# Side-chain swaps in a nanobody against a lipoprotein

The target is a lipoprotein, or possibly one domain of it: MKKLLVIAALLSLTACSKVSIENYEKISVGMEKAELEKVLGSADSCEEKTLHTNCVWGNESKNITVTLVSDRVTLFSKKGL

The starting nanobody, numbered sequentially along its chain: QVQLVESGGGLVQPGGSLRLSCAASGFTLSKFQSSWVRQAPGEGFEWVSSIQRDGDRTDGDSAKGRFTTSRDDAKNTLYLQMSNLQPEDTGVYYCATMNPQGTPAGKTSWGQGTQVTVSS

Structure prediction before any mutation:
Amino acid sequence: MKKLLVIAALLSLTACSKVSIENYEKISVGMEKAELEKVLGSADSCEEKTLHTNCVWGNESKNITVTLVSDRVTLFSKKGL
Amino acid sequence: QVQLVESGGGLVQPGGSLRLSCAASGFTLSKFQSSWVRQAPGEGFEWVSSIQRDGDRTDGDSAKGRFTTSRDDAKNTLYLQMSNLQPEDTGVYYCATMNPQGTPAGKTSWGQGTQVTVSS
């Protein structure tokens, strides 16, 4: 029981494996949102602004952030990778 | 504080040329990706072109063959050289950069825009 809970917790920590430098390097400007989501999966959050949409994969300390204009990647950055 | 200020817009005849500038202050422009985005009257926003930290450029379909993005690191300024302008290029042109230190994670900084009008 306790060892299975520890293993499950460790597996939960690997659930953010798509937030990685390898996947970050697959992102390019002009990429459509659908293609982006094939690389990173669904965004953890998206905020729609007047000029753009900002989407985030990961958490505050380890993440990939992408700015979309008309559903195309316009800017992107990484933190903690 | 981070600021981006666009300039160089104006009225030009079809087939004409303009060079837009985006002066950055409060940060080093070459440490971040930068992009040009435009909005035509009554329409949504359209990505125009981008420049990477290493200087590699990616152009949107509307810009290919006519517009060239460049960066002068000594002046901390981004440029958009536009040629063979047509009426459909009319709009407000914005420069933008991604600041990885922003809150929430990643913050995009935008200028106020510069008006380009292509009309005979």

All structures and effects on binding here are computed, not measured by experiment.

## Step 1: G106D

The binder's G106, in CDR3, only grazes target T65 and S77. Is the G106D variant predicted to bind less well than the starting design?

No, comparable binding is predicted, and the swap is not kept. D106 lies against target K49 and hydrogen-bonds to N54. Binder T108 also packs against target T67, but binder T58 loses target V29, so gains and losses may cancel.

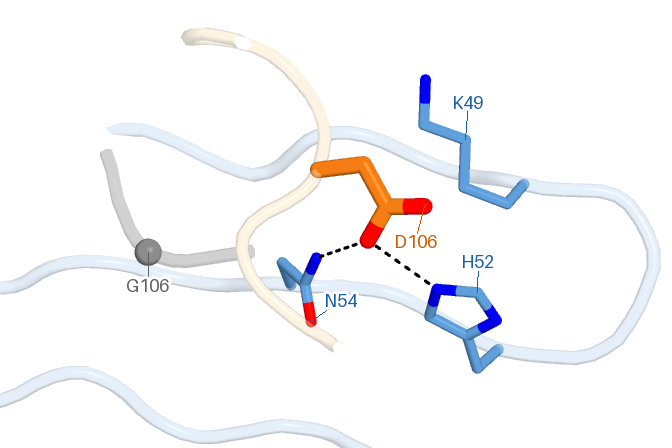
G106D near target K49, H52 and N54, with the old side chain in gray, the new in orange and target residues in blue. Here and below, any dashes link polar atoms that lie close in one sampled model; the text goes by what most predictions agree on, which may be fewer bonds.

## Step 2: Q52K + P100S + A105H + T108L

In CDR3, binder T108 hydrogen-bonds to target T67 and rests on L75. Binder Q52 (CDR2), P100 and A105 (both CDR3) merely brush the target. Is this variant a predicted gain, loss or neutral change?

Neutral, so it is set aside. L108 packs against target H52 and T67, H105 meets V56, and the backbone of binder T103 bonds to target K79. K52 and S100 contribute little contact. These additions may just offset the lost threonine bond.

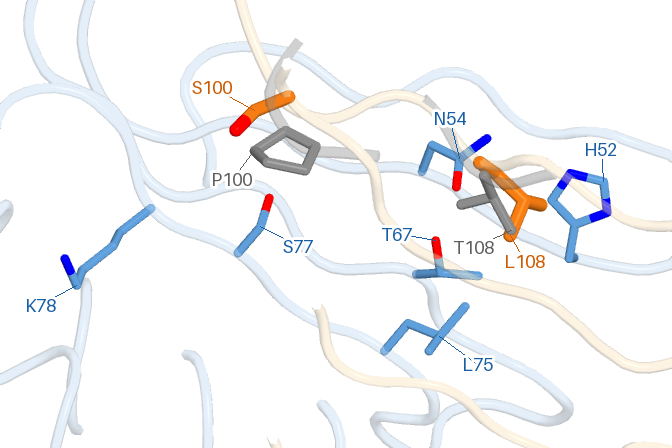
T108L and P100S with target H52, T67, L75 and K78.

## Step 3: S34Y + S35T + M98R + A105R

Binder S35, in CDR1, bonds to the backbone of target T74 and touches L75. M98, in CDR3, spreads across target T65, V66, T67, L75 and F76, while binder S34 and A105 make glancing contacts. How would you characterise the computed outcome?

Binding is predicted to be roughly unchanged, and the starting design stays. The variant's placement is uncertain, so this is weak evidence that arginine suits position 98.

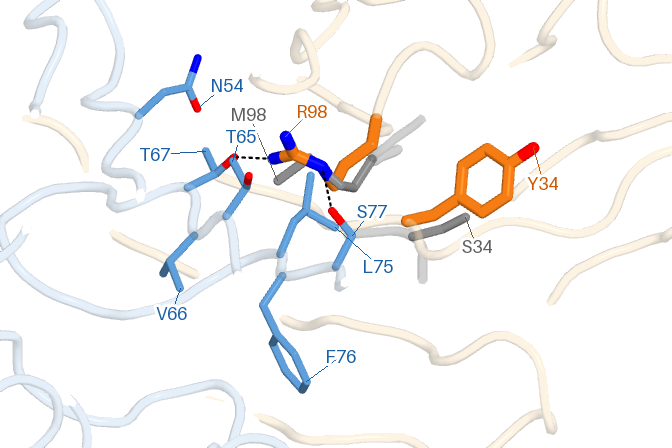
M98R and S34Y with target T65, T67, L75 and F76.

## Step 4: S34E + P100G + P104A + T108A

Of these binder residues, only T108 engages the target firmly, at T67 and L75. S34 and P100 skim the surface, and P104, in CDR3, has no lasting contact. What happens to predicted affinity?

It holds steady, and nothing is carried forward. A108 just reaches target L75, and the other new residues make no stable contact. Alanine's side chain cannot hydrogen-bond, which suggests that the bond to T67 is dispensable.

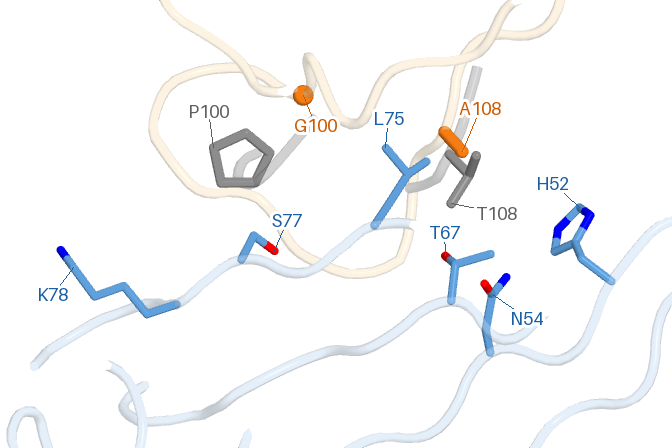
T108A and P100G with target T67, L75, S77 and K78.

## Step 5: Q33F + A96V + T108Y

Binder Q33, in CDR1, lies on target L75 and F76 and bonds to the F76 backbone. A96 sits at the fringe of target L75, and T108 contacts T67 and L75. Is weaker binding predicted for this variant than for the best design so far?

Yes, weaker binding is expected, and the swaps are dropped. No reliable pose emerges. Larger side chains might crowd target L75, but no single swap can be blamed.

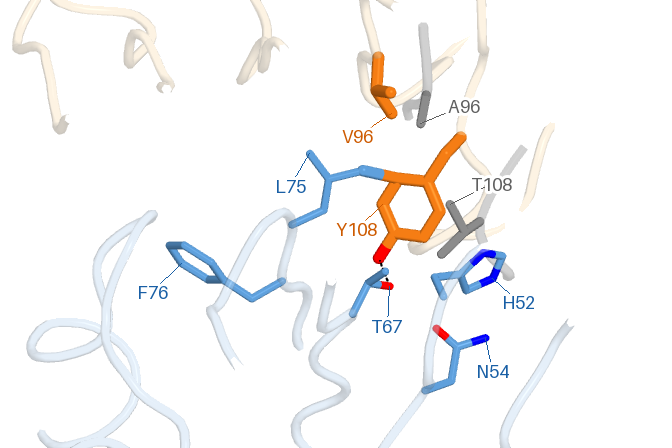
T108Y and A96V with target H52, T67 and L75.

## Step 6: S35D + T58G + P100R + T108S

Binder S35 and T108 hydrogen-bond to target T74 and T67, respectively. T58, in CDR2, rests on target V29, and P100 brushes S77 to K79. Gain, loss or neutral for modelled binding?

A loss, so the starting design remains. The pose is uncertain, leaving only general chemistry as a guide: aspartate may be a poor partner for the T74 backbone, and glycine has no side chain to cover V29.

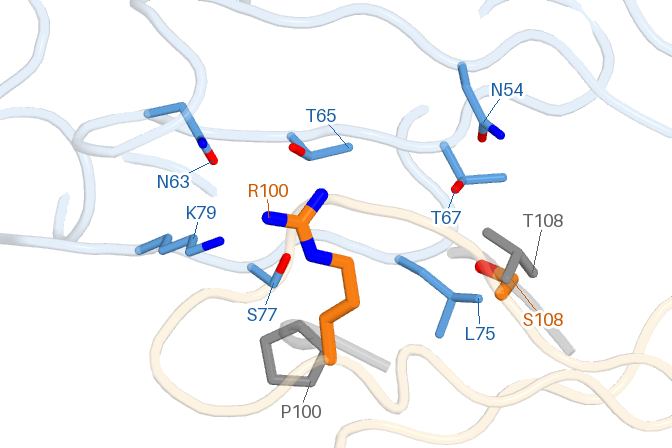
T108S and P100R with target T67, L75, S77 and K79.

## Step 7: Q33P + S50I + T58V

Binder Q33 contacts target L75 and F76, while S50 and T58, both in CDR2, lean on target V29. How would you describe the predicted effect?

Binding is predicted to stay about the same, and the swaps are not adopted. Nonpolar side chains are plausible neighbours for a valine, but the model cannot place this variant with confidence.

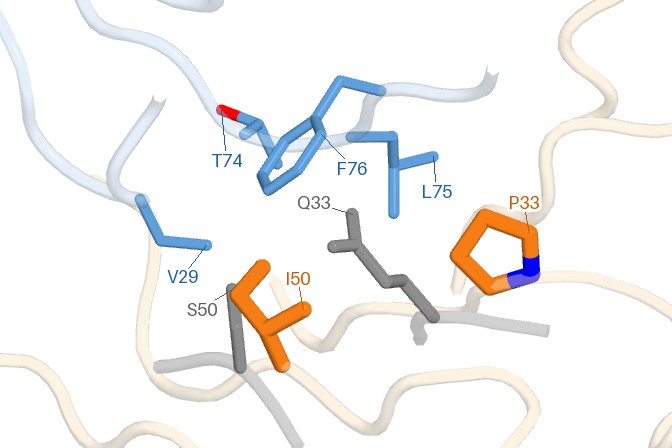
S50I and Q33P with target V29, L75 and F76.

## Step 8: Q33L + M98L + P104G + T108D

Binder Q33 and M98 share target L75 and F76, with M98 also covering T65 to T67. P104 has no settled contact, and T108 bonds to target T67. What becomes of computed affinity?

It rises, making this the best design so far, with all four swaps kept. L33 packs against target V29, L75 and F76, and L98 against L75 and S77. D108 hydrogen-bonds to target H52 and N54, G104 grazes V56 and T65, and the backbone of binder A105 bonds to N54. Leucines on a hydrophobic patch and a carboxylate among polar residues both make chemical sense, though this step cannot divide the credit.

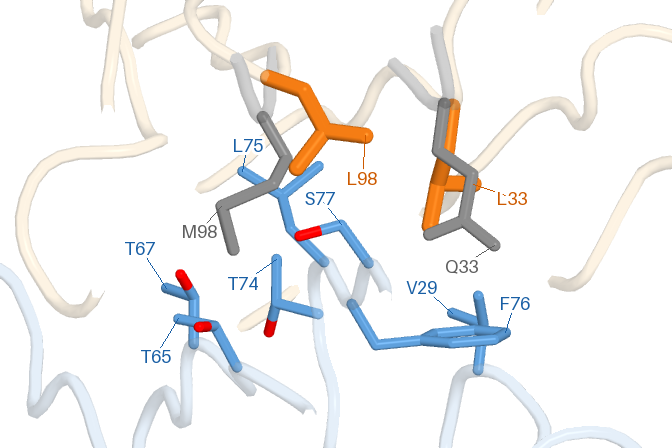
M98L and Q33L with target V29, L75, F76 and S77.

## Step 9: D108A

Binder D108 hydrogen-bonds to target H52 and N54. Would the D108A variant be expected to bind less well than the best design so far?

Yes, weaker binding is predicted, so aspartate stays. Although the variant's pose is unreliable, this lone swap isolates the side chain. Alanine was tolerated in step 4, where it replaced threonine in a different background. Here it probably forfeits useful polar bonds.

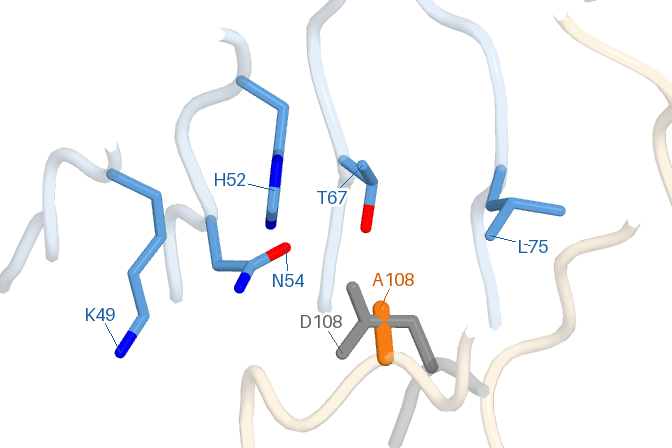
D108A with target K49, H52 and N54.

## Step 10: S34N + S50E + T103S

Binder S50 sits against target V29. S34 lightly touches target L75, and T103, in CDR3, does the same at E60. Does the prediction show a gain, a loss or neither?

A large loss, and the swaps are discarded. There is no trustworthy pose to explain it. One possibility is that glutamate's charge is costly beside the nonpolar V29.

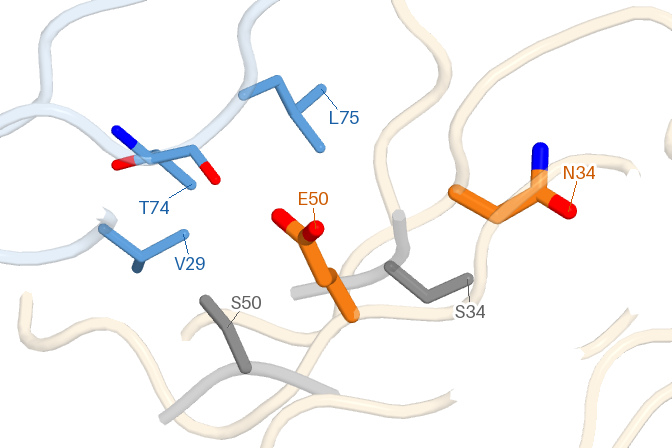
S50E and S34N with target V29, T74 and L75.

## Step 11: S35A + S50R + G104A

Binder S35 bonds to the target's T74 backbone, S50 contacts V29, and G104 skims V56 and T65. How would you characterise the modelled result?

Binding is predicted to be greatly impaired, and the step 8 design stands. The pose is again doubtful. Both charged replacements at 50 accompany large losses, whereas isoleucine did not, hinting that V29 disfavours a charged neighbour. Losing the S35 hydroxyl or the flexibility of G104 could also matter.

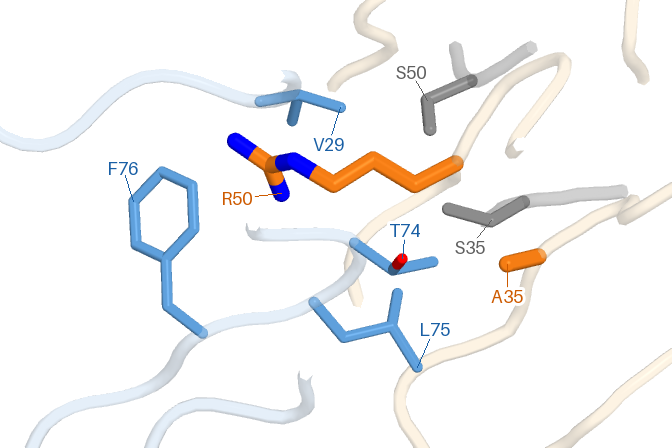
S50R and S35A with target V29, T74 and L75.

## Step 12: F32H + S34M + G106T

Binder F32, in CDR1, and G106 have no persistent target contact, and S34 just reaches target L75. What happens to predicted affinity?

It rises sharply, and all three swaps enter the best design so far. T106 packs against target T65, while H32 and M34 make no steady contact. Binder S35 gains packing on target L75 and binder L98 on F76, though A105 loses its bond to target N54. Threonine may fill space that glycine left empty, and the CDR1 swaps may act indirectly, but their shares are unknown.

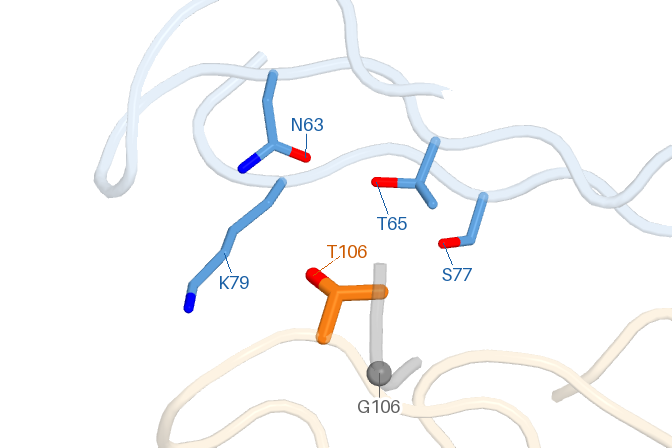
G106T with target N63, T65, S77 and K79.

## Step 13: G102S

Binder G102, in CDR3, makes only faint contact with target K79. Is G102S predicted to weaken binding?

No, better binding is expected, and S102 joins the best design so far. It too only grazes target K79, but the backbone of neighbouring binder Q101 now bonds to that lysine, while binder L98 loses contact with target V66. Serine is less flexible than glycine and may favour a helpful loop shape.

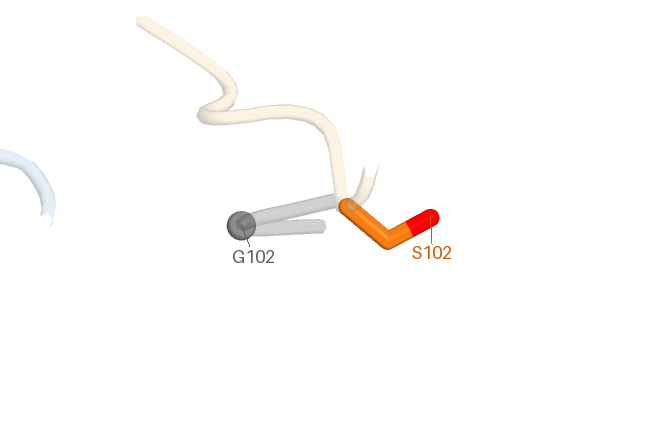
G102S, with no target residue close enough to be drawn.

## Step 14: L98G + G104E + D108L

Binder L98 now covers target T65, L75, F76 and S77, and the G104 backbone bonds to K79. D108 forms a salt bridge with target K49 alongside its bonds to H52 and N54. Is the computed change a gain, a loss or neutral?

A large loss, so none of the swaps is kept. The pose is unresolved, but glycine cannot supply leucine's packing, and leucine cannot replace aspartate's polar bonds. Glutamate at 104 might also disturb the loop.

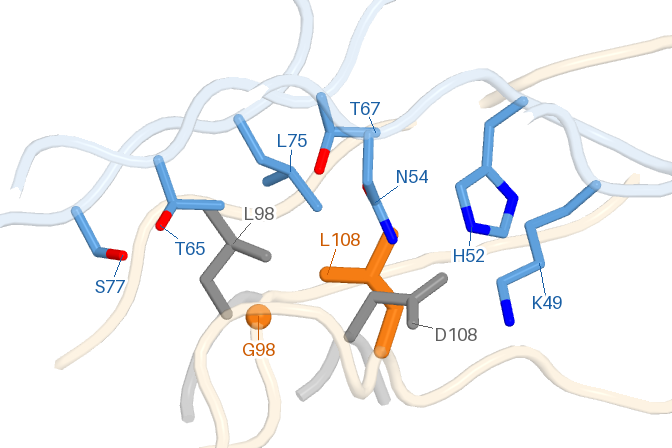
D108L and L98G with target K49, H52, N54 and L75.

## Step 15: L33S + L98S + T103I + D108F

Binder L33 and L98 both lie on target L75 and F76. D108 engages target K49, H52 and N54, and T103 brushes K79. How would you describe predicted binding?

It is severely impaired, and the step 13 design stays. With no dependable pose, the reason is an inference: small polar serines replace hydrophobic packing, while a nonpolar ring replaces a paired charge.

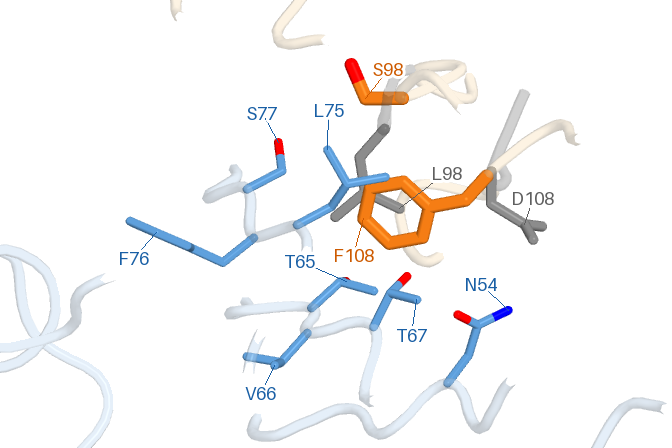
D108F and L98S with target N54, T65, L75 and F76.

## Step 16: Q52H

Binder Q52 sits at the edge of target F76. What does Q52H do to modelled affinity?

It holds steady, so glutamine is retained. The new histidine packs against target F76, but this extra contact brings no evident benefit.

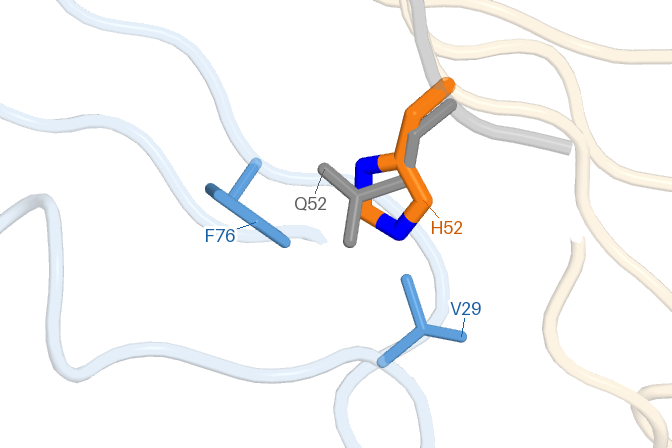
Q52H with target V29 and F76.

## What the target wants from a binder

The best design overall comes from step 13 and is predicted to bind far better than the start, with a confidently modelled interface. It carries F32H + Q33L + S34M + M98L + G102S + P104G + G106T + T108D.

Its sequence is: QVQLVESGGGLVQPGGSLRLSCAASGFTLSKHLMSWVRQAPGEGFEWVSSIQRDGDRTDGDSAKGRFTTSRDDAKNTLYLQMSNLQPEDTGVYYCATLNPQSTGATKDSWGQGTQVTVSS

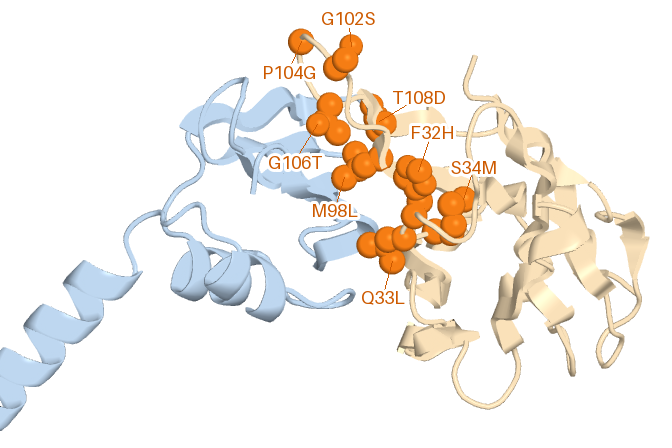
The final complex, with the target pale blue, the binder pale orange and side chains that differ from the start as orange spheres.

The predictions favour hydrophobic side chains, here leucines, at binder positions 33 and 98 over target L75 and F76. At 108 they favour aspartate, facing target K49, H52 and N54. Threonine at 106 covers target T65, and serine at 102 appears to help a loop whose backbone bonds to K79. Only D108 and S102 are supported by swaps made alone.

Several original contacts persist. Binder S35 bonds to the target's T74 backbone, and S50 and T58 rest on V29. In the framework, F45 packs on target L51 and V69, W47 on V29, G30 and T74, and W110 on H52, though none of these is varied.

The predictions argue against giving up D108 and, more tentatively, against shrinking the two leucines, putting a charge at 50 or removing the hydroxyl at 35.